The target is a GTP-binding protein from Flavobacteriales.

Target sequence: MENHTLTHEFPEYEVKIRNLKAADESFKKLYVNYEEVNALIAHYEDGGENHTTDEHLTDLRRKRVHLKDDIYAFLNQH

Starting nanobody, numbered sequentially along the chain: QVQLVETGGGLVQPGGSLRLSCTASGFTFRSAPEYWVRQAPGKGLEWLSGIFASGDLKSYARSVKGRFTISRDNAKNTLYLQMNSLQPDDTAVYFCVKFGFPEGTPRLIAYWGQGTQVTVSS

Predicted structure:
Amino acid sequence: MENHTLTHEFPEYEVKIRNLKAADESFKKLYVNYEEVNALIAHYEDGGENHTTDEHLTDLRRKRVHLKDDIYAFLNQH
Amino acid sequence: QVQLVETGGGLVQPGGSLRLSCTASGFTFRSAPEYWVRQAPGKGLEWLSGIFASGDLKSYARSVKGRFTISRDNAKNTLYLQMNSLQPDDTAVYFCVKFGFPEGTPRLIAYWGQGTQVTVSS
């Protein structure tokens, strides 16, 4: 099972992520969206109680990639 | 205790519109994604649309994109689905689903409303 936590994805930014999450509302929104999408993917991949469609999972995986890219861009600009 | 109550279903002619509402109460934990799904007679569940806690991130299944719009009023704890250009194959029971992290659990839990019937027929 792959680890998609932000500290695993961006270990060099651990302190910056913590600080921006607390201080910057735009970054906090990106962080929360990423965590929610990640939690939903994990829920369905681990045989969660509710079945979903391949279309929904594909959308979630695509969103995870886009959110990760947005977070990386934010971290490099601030 | 968590409650989700859907309203706004009913009988409508083809080409018509309906707005579904889902009012949430009893949530004592942080905001979480909310979805609309439906189940047509004799069919499985079909995911339709989702909105995330930020309100800015939304998604739609291809079958409803351009016809249905998801929105949320946080002051009223109410999720909406505006359905336009309805056709007979949109006939189904429509459910709202809200995800959350109950106190003391790291696991995401889904909460379902009772469903509201939408019938599109001439």
């Amino acid at each position: 099972m792959e680890n998609h936590t932000l500290t695993h994805e961006f270990p060099e930014y651990e302190v910056k992520i913590r600080n921006l999450k607390a201080a910057d509302e735009s970054f906090k929104k990106l962080y929360v969206n990423y965590e929610e999408v990640n939690a939903l993917i994990a829920h369905y991949e681990d045989g969660g109680e509710n079945h979903t469609t391949d279309e929904h999972l594909t959308d979630l995986r695509r969103k995870r990639v886009h959110l990760k890219d947005d977070i990386y861009a934010f971290l490099n600009q601030h | 205790q968590v409650q989700l109550v859907e309203t706004g279903g009913g009988l409508v002619q083809p080409g018509g519109s309906l707005r579904l509402s889902c009012t949430a109460s009893g949530f004592t934990f942080r905001s979480a994604p909310e979805y609309w799904v439906r189940q047509a007679p004799g069919k499985g569940l079909e995911w339709l649309s989702g909105i995330f806690a930020s309100g800015d991130l939304k998604s739609y299944a291809r079958s409803v994109k351009g016809r249905f719009t998801i929105s949320r009023d946080n002051a009223k704890n109410t999720l909406y689905l505006q359905m336009n250009s309805l056709q007979p194959d949109d006939t189904a029971v429509y459910f709202c689903v809200k995800f959350g992290f109950p106190e003391g659990t790291p696991r995401l839990i889904a909460y379902w409303g009772q469903g509201t019937q939408v019938t599109v027929s001439s």

Every structure and binding effect here is a computed prediction, not a measurement.

## Design 1: L57D and F101V

Problem: The binder's L57, in CDR2, rests against target N33 and K63, while F101 in CDR3 only grazes target A39. Would L57D with F101V hurt how this binder sticks to the target?

Solution: Yes, it is predicted to hurt, and the starting nanobody remains the running best. No reliable bound structure emerges. Aspartate may be a poor substitute for leucine against the hydrocarbon stem of K63, though F101V could also contribute.

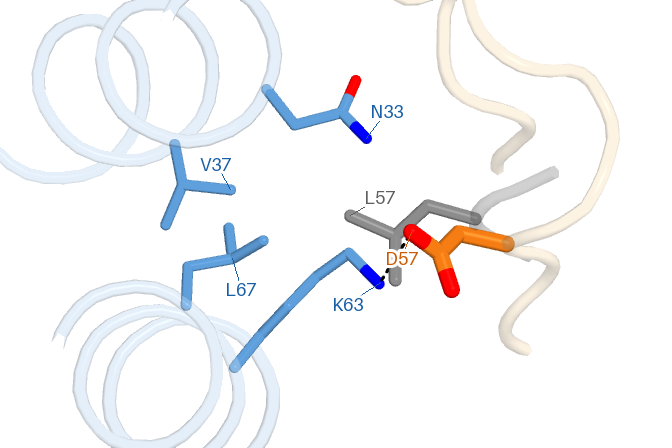
L57D beside target N33, V37, K63 and L67, with the old side chain gray, the new one orange and target residues blue. In every panel, a dashed line is a polar contact in that particular model; the text follows the consensus of the predictions, so the two can differ.

## Design 2: R30L and A53S

Problem: Binder R30, in CDR1, brushes target E36, and A53 in CDR2 forms a backbone hydrogen bond with the same glutamate. What do R30L and A53S do to binding?

Solution: They strengthen predicted binding, and both enter the running best. S53 keeps the backbone bond and adds a side-chain hydrogen bond to E36, while L30 makes no lasting contact. Binder W47 and K58 gain contacts with target E55 and K63 respectively, and binder W112 leaves target N50. A small hydroxyl suits a carboxylate partner, a plausible source of the gain, although neither replacement is tested alone.

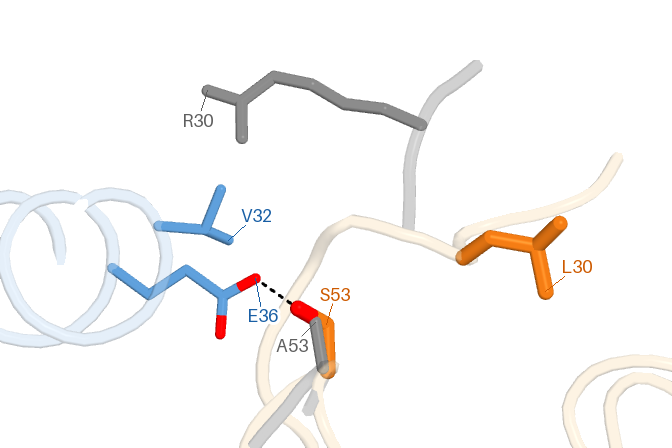
A53S and R30L with target V32 and E36.

## Design 3: A32N and L57A

Problem: Binder A32, in CDR1, hardly reaches target E36, and binder L57 lies against target N33 and K63. Does the A32N, L57A variant lose affinity?

Solution: Yes, predicted affinity falls sharply, so the running best stands. The binder cannot be placed with confidence. Alanine probably leaves a gap where leucine covers the target, but the effect of A32N cannot be separated out.

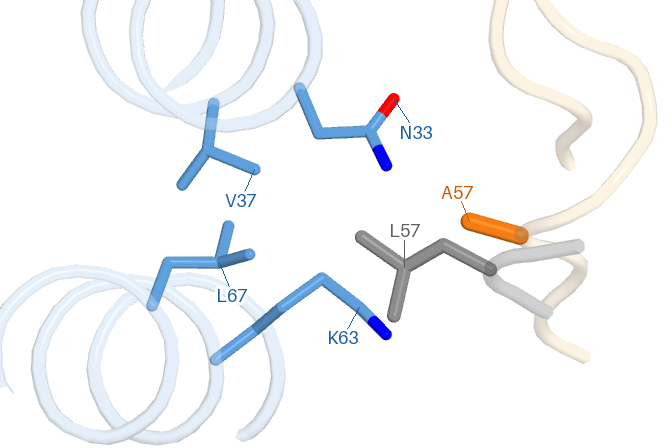
L57A with target N33, V37, K63 and L67.

## Design 4: S53K and L108S

Problem: Binder S53 bonds twice to target E36. In CDR3, L108 contacts target A39 and L40 and makes a backbone hydrogen bond to H43. Would S53K with L108S hurt binding?

Solution: No, the prediction shows no real effect, and neither is kept. K53 retains the backbone bond and leans on E36, while S108 hydrogen-bonds to target H43 and D46. The binder shifts, moving its Y35 from target H56 to H43. New polar contacts may offset the lost packing.

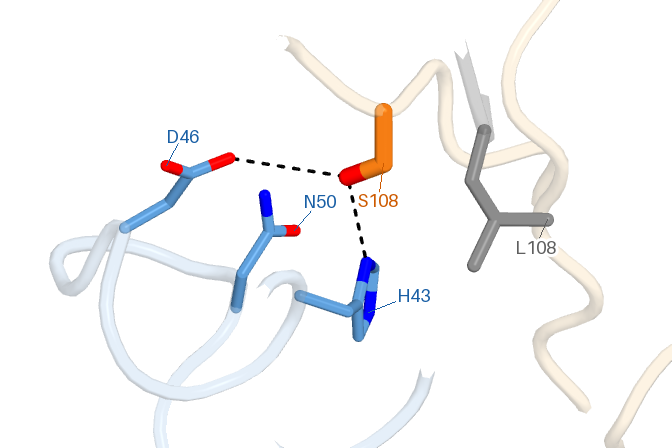
L108S with target H43, D46 and N50, the old binder overlaid on the new pose.

## Design 5: L57W and I109T

Problem: Binder L57 touches target N33 and K63, whereas I109 in CDR3 has no stable contact. What do L57W and I109T do to binding?

Solution: They weaken modelled binding and are dropped. W57 meets target L60 and K63 but not N33, and T109 remains unengaged. The framework gains contacts with target H51, while binder W47 loses target E55 and D59 and binder F52 loses target E36. The bulky ring may unseat its neighbours, suggesting that hydrophobicity alone is insufficient here.

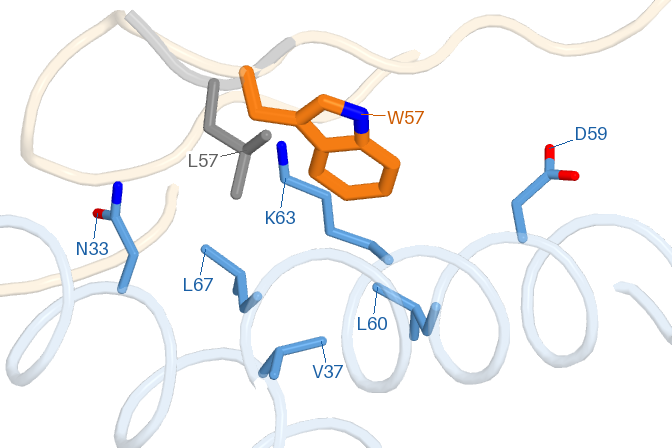
L57W with target N33, V37, D59, L60, K63 and L67.

## Design 6: F52K and L57Y

Problem: In CDR2, F52 spans target E36, V37, L40, L60 and K63, and binder L57 covers target N33 and K63. Does the F52K, L57Y variant lose affinity?

Solution: Yes, a large loss is predicted, and the running best is unchanged. No dependable pose is found. Lysine would put a charge on a partly hydrophobic patch that suits phenylalanine, and tyrosine may crowd position 57.

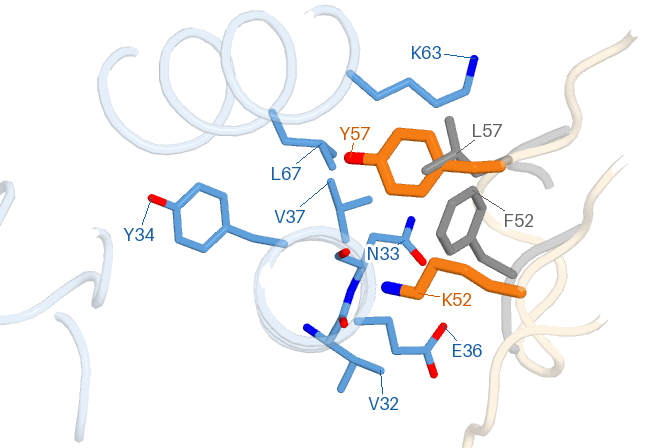
F52K and L57Y overlaid on the earlier design's pose, with target V32, N33, Y34, E36, V37, K63 and L67.

## Design 7: L57D and S59Y

Problem: Binder L57 sits against target N33 and K63, and S59 in CDR2 hydrogen-bonds to target D59 and K63. Would L57D with S59Y hurt binding?

Solution: Yes, it is expected to hurt, so neither is carried forward. D57 forms a salt bridge with target K63 and a hydrogen bond to N33. Y59 trades serine's bonds for packing against target H56 and D59, and binder W47 and F52 lose contacts. The salt bridge apparently fails to repay these losses, perhaps because charged groups must shed water to pair.

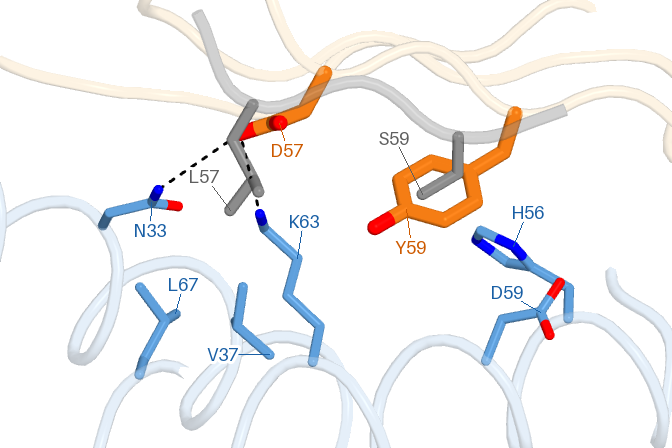
L57D and S59Y with target N33, V37, H56, D59, K63 and L67.

## Design 8: P33R and S59E

Problem: P33 in CDR1 nestles against target E36 and L40, and binder S59 bonds to target D59 and K63. What do P33R and S59E do to binding?

Solution: They greatly weaken predicted binding and are discarded. Without a trustworthy pose, the reasons are tentative: glutamate may repel target D59, and arginine may be too long and polar beside L40.

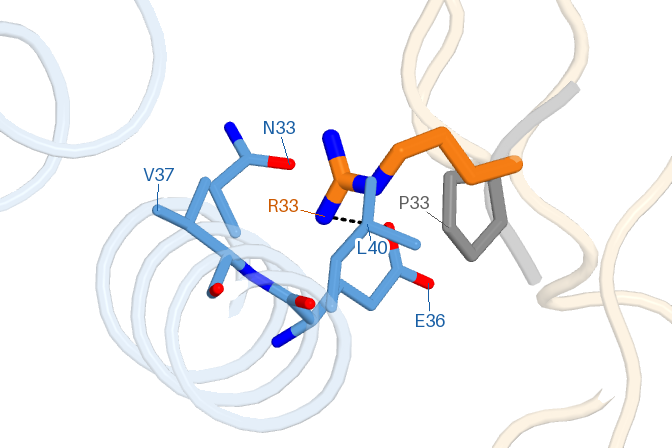
P33R with target N33, E36, V37 and L40.

## Design 9: S31V and L57T

Problem: S31 in CDR1 skims target E36, and binder L57 contacts target N33 and K63. Does the S31V, L57T variant lose affinity?

Solution: Yes, computed affinity drops steeply, leaving the running best in place. The bound arrangement is uncertain. Threonine is shorter and more polar than leucine and probably cannot reproduce its packing, though S31V may share the blame.

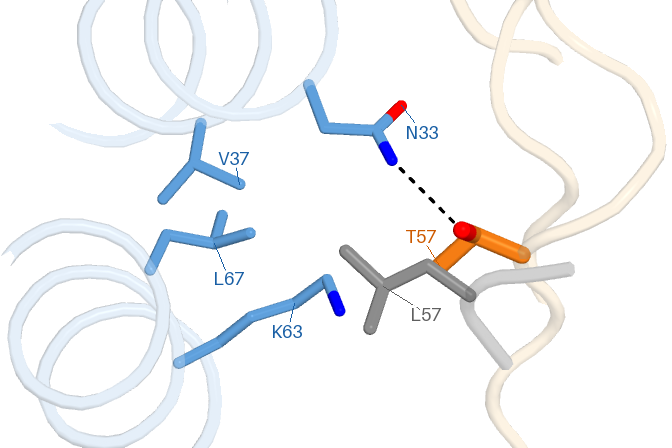
L57T with target N33, V37, K63 and L67.

## Design 10: S53R and F99Y

Problem: Binder S53 holds target E36 through two hydrogen bonds, and F99 in CDR3 rests on target L40. Would S53R with F99Y hurt binding?

Solution: Yes, it is predicted to hurt, and both are set aside. R53 keeps the backbone bond, forms a salt bridge with E36 and touches target V32. Y99 keeps L40 and hydrogen-bonds to target Y44. These added contacts do not explain the decline, though binder F52 losing target L40 might.

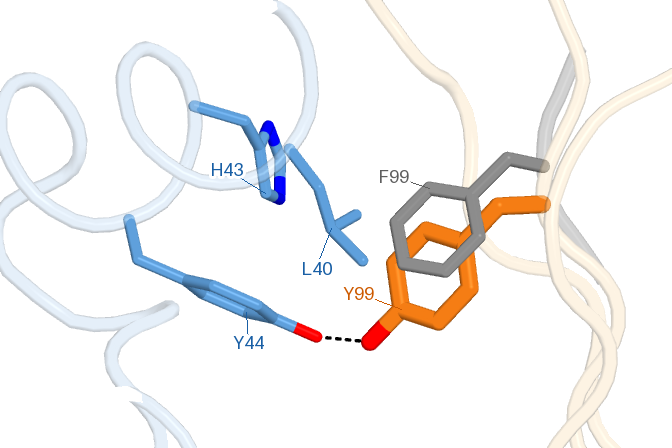
F99Y with target L40, H43 and Y44.

## Design 11: Y35M and P106R

Problem: Y35 in CDR1 hydrogen-bonds to target Y44 and lies against H56, while P106 in CDR3 has no consistent contact. What do Y35M and P106R do to binding?

Solution: They strengthen modelled binding, and both join the running best. M35 only brushes Y44 and H56, R106 finds no steady partner, and binder W47 loses target D59, so the contacts leave the gain unexplained. Flexible methionine might fit more easily, or arginine might attract acidic target residues from a distance.

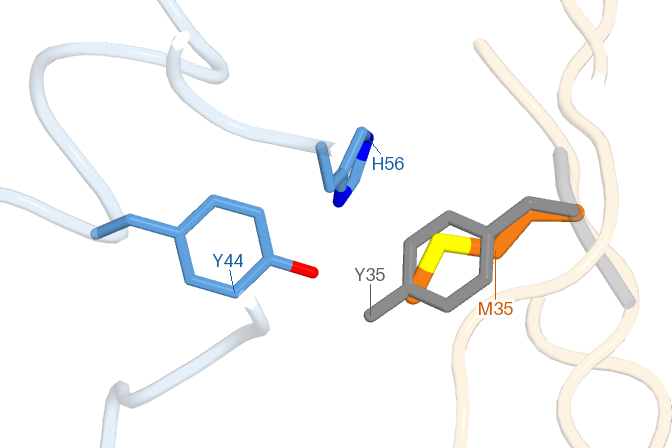
Y35M with target Y44 and H56.

## Design 12: F52W and S59R

Problem: Binder F52 now touches target E36, V37, L40 and K63, and binder S59 bonds to target D59. Does the F52W, S59R variant lose affinity?

Solution: Yes, the predicted loss is large, and the running best stays. No convincing complex is obtained. Tryptophan remains aromatic and arginine could pair with D59, but both are larger than the residues they replace, so crowding is a plausible cause.

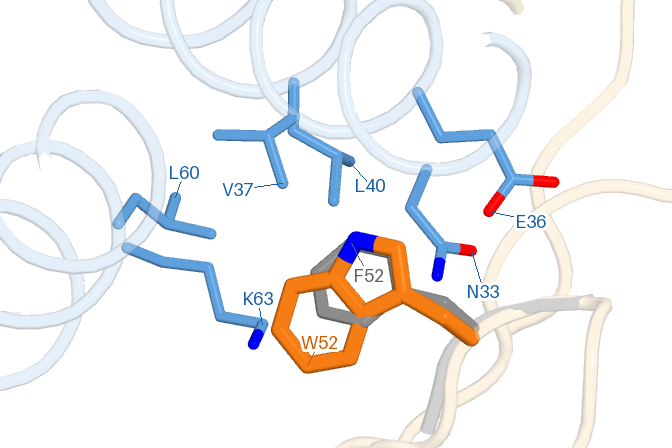
F52W with target N33, E36, V37, L40, L60 and K63.

## Design 13: P33L and E103P

Problem: Binder P33 contacts target E36 and L40, while E103 in CDR3 has no regular target partner. Would P33L with E103P hurt binding?

Solution: No, little effect is expected, and neither is adopted. L33 touches the same two residues, and P103 stays unengaged. Binder A32 gains target E36, while binder F52 loses L40 and L108 loses its bond to target H43. Position 33 seems to tolerate another nonpolar side chain.

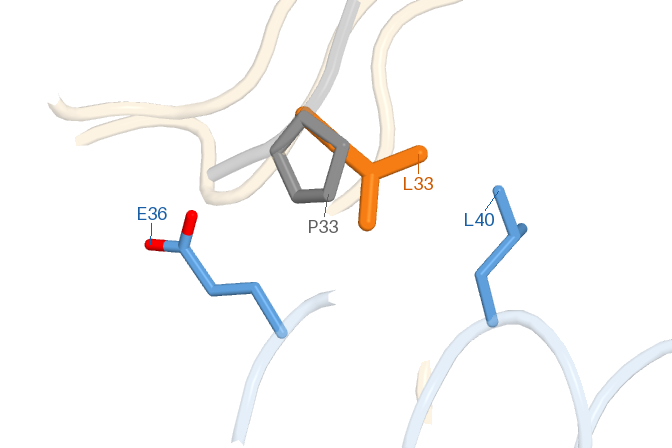
P33L with target E36 and L40.

## Design 14: S54T and G100T

Problem: S54 in CDR2 touches target K29 and hydrogen-bonds to target N33, while G100 in CDR3 makes no lasting contact. What do S54T and G100T do to binding?

Solution: They strengthen predicted binding, giving a new running best. T54 keeps serine's contacts and adds packing against target V32 and N33. Binder D56 exchanges a salt bridge with K29 for a hydrogen bond to N33, and binder F101 settles on target A39. The extra methyl at 54 probably fills space without sacrificing the hydroxyl. T100 has no stable contact but could help by shaping CDR3.

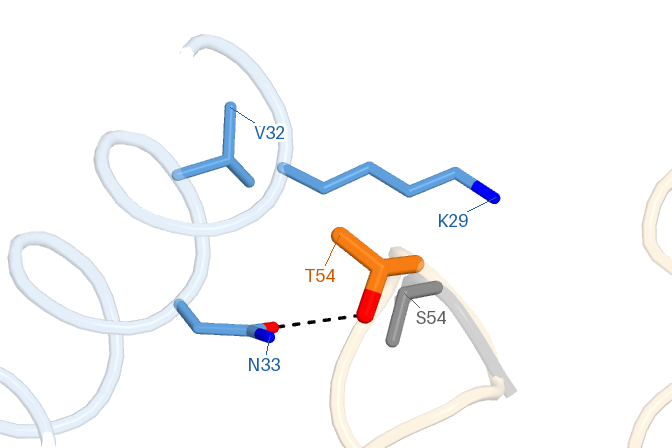
S54T with target K29, V32 and N33.

## Design 15: R106K and L108V

Problem: Binder R106 now grazes target E35 and A39. Binder L108 covers target A39 and L40, with a backbone bond to H43. Does the R106K, L108V variant lose affinity?

Solution: No, computed affinity is preserved, and the running best is retained. K106 has no steady contact, while V108 keeps the backbone bond and touches A39 and H43. Packing elsewhere is both gained and lost. Conserving a positive charge and a nonpolar side chain may explain the even result.

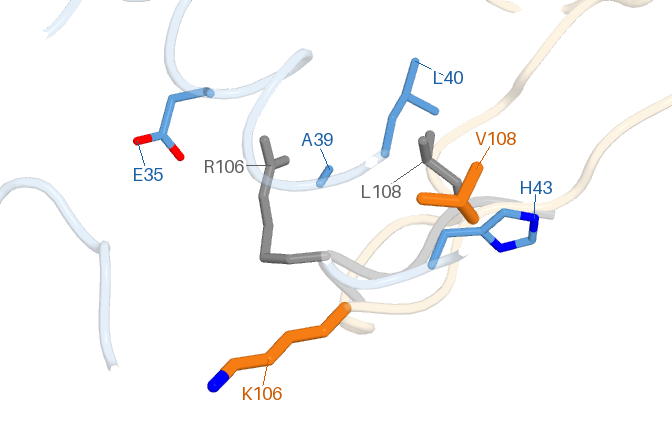
L108V and R106K with target E35, A39, L40 and H43.

## Design 16: R106S and L108D

Problem: Again, binder R106 skims target E35 and A39, and binder L108 engages target A39, L40 and H43. Would R106S with L108D hurt binding?

Solution: Yes, it is predicted to hurt badly, and both are rejected. S106 is unengaged, and D108 bonds to and touches H43 but leaves A39 and L40. The framework gains target H51, while binder P33 loses L40 and F52 loses target K63. Since serine at 108 is tolerated in design 4, charge is a likelier cause than lost packing alone: both replacements make the binder more negative near an acidic target surface.

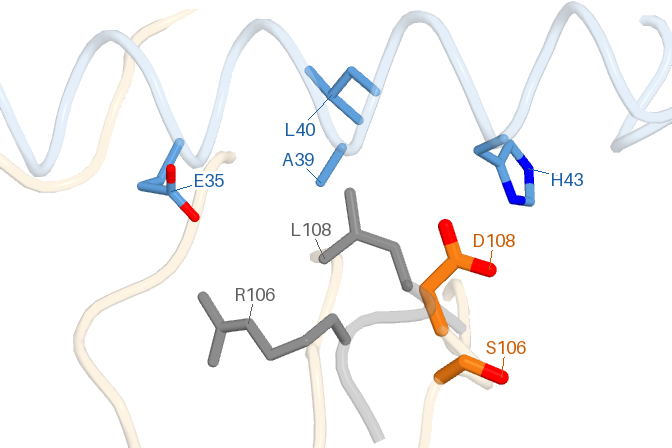
L108D and R106S with target E35, A39, L40 and H43.

## Design 17: S53H and K58Y

Problem: Binder S53 bonds twice to target E36, and K58 in CDR2 makes a backbone hydrogen bond to target K63. Does the S53H, K58Y variant lose affinity?

Solution: Yes, predicted affinity is lost, and neither is kept. Both backbone bonds survive. H53 leans on target V32 and E36 but lacks serine's side-chain bond, while binder T54 loses V32 and F52 gains target L60. Histidine may cost a hydrogen bond and displace its neighbour, though K58Y could also matter.

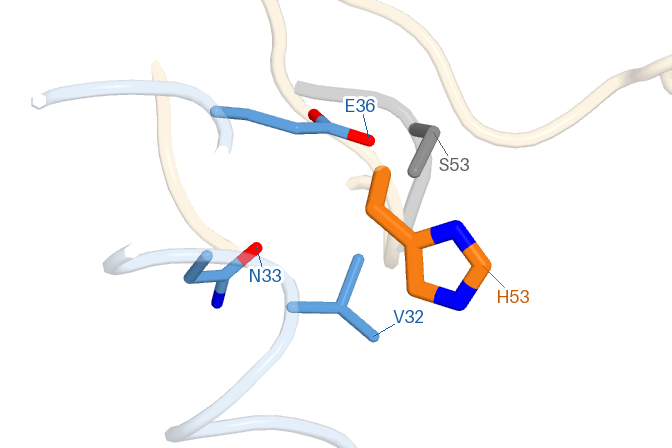
S53H with target V32, N33 and E36.

## What this target wants

Design 14 is the overall best, predicted to bind far better than the start. It carries R30L, Y35M, A53S, S54T, G100T and P106R.

Final sequence: QVQLVETGGGLVQPGGSLRLSCTASGFTFLSAPEMWVRQAPGKGLEWLSGIFSTGDLKSYARSVKGRFTISRDNAKNTLYLQMNSLQPDDTAVYFCVKFTFPEGTRRLIAYWGQGTQVTVSS

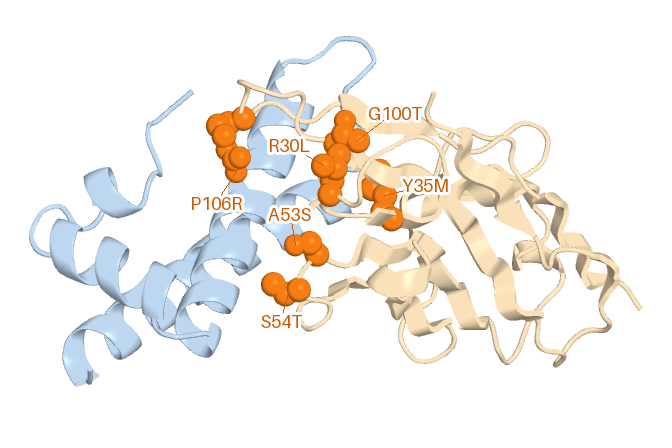
The final complex, with the target pale blue, the binder pale orange and side chains that differ from the start as orange spheres.

The predictions favor a close fit of CDR2 against the target's helices, although paired replacements make each single-position preference an inference. Binder F52 covers target E36, V37, L40 and K63, and binder L57 supplies a medium-sized aliphatic chain against target N33 and K63. Small hydroxyl residues surround them: S53 for target E36, T54 for target N33 and S59 for target D59.

Around target A39, L40 and H43, the predictions favor nonpolar packing from binder P33, F99, F101 and L108, with room for leucine at 33 and valine or serine at 108. Methionine at 35 together with a positive residue at 106 is also favored, for less clear reasons. The predictions argue against replacing F52 or L57, installing large side chains at 59, or making CDR3 more negative at 106 and 108, and larger residues at 53 bring no gain. They favor modest additions that preserve the central packing over new salt bridges that come at its expense.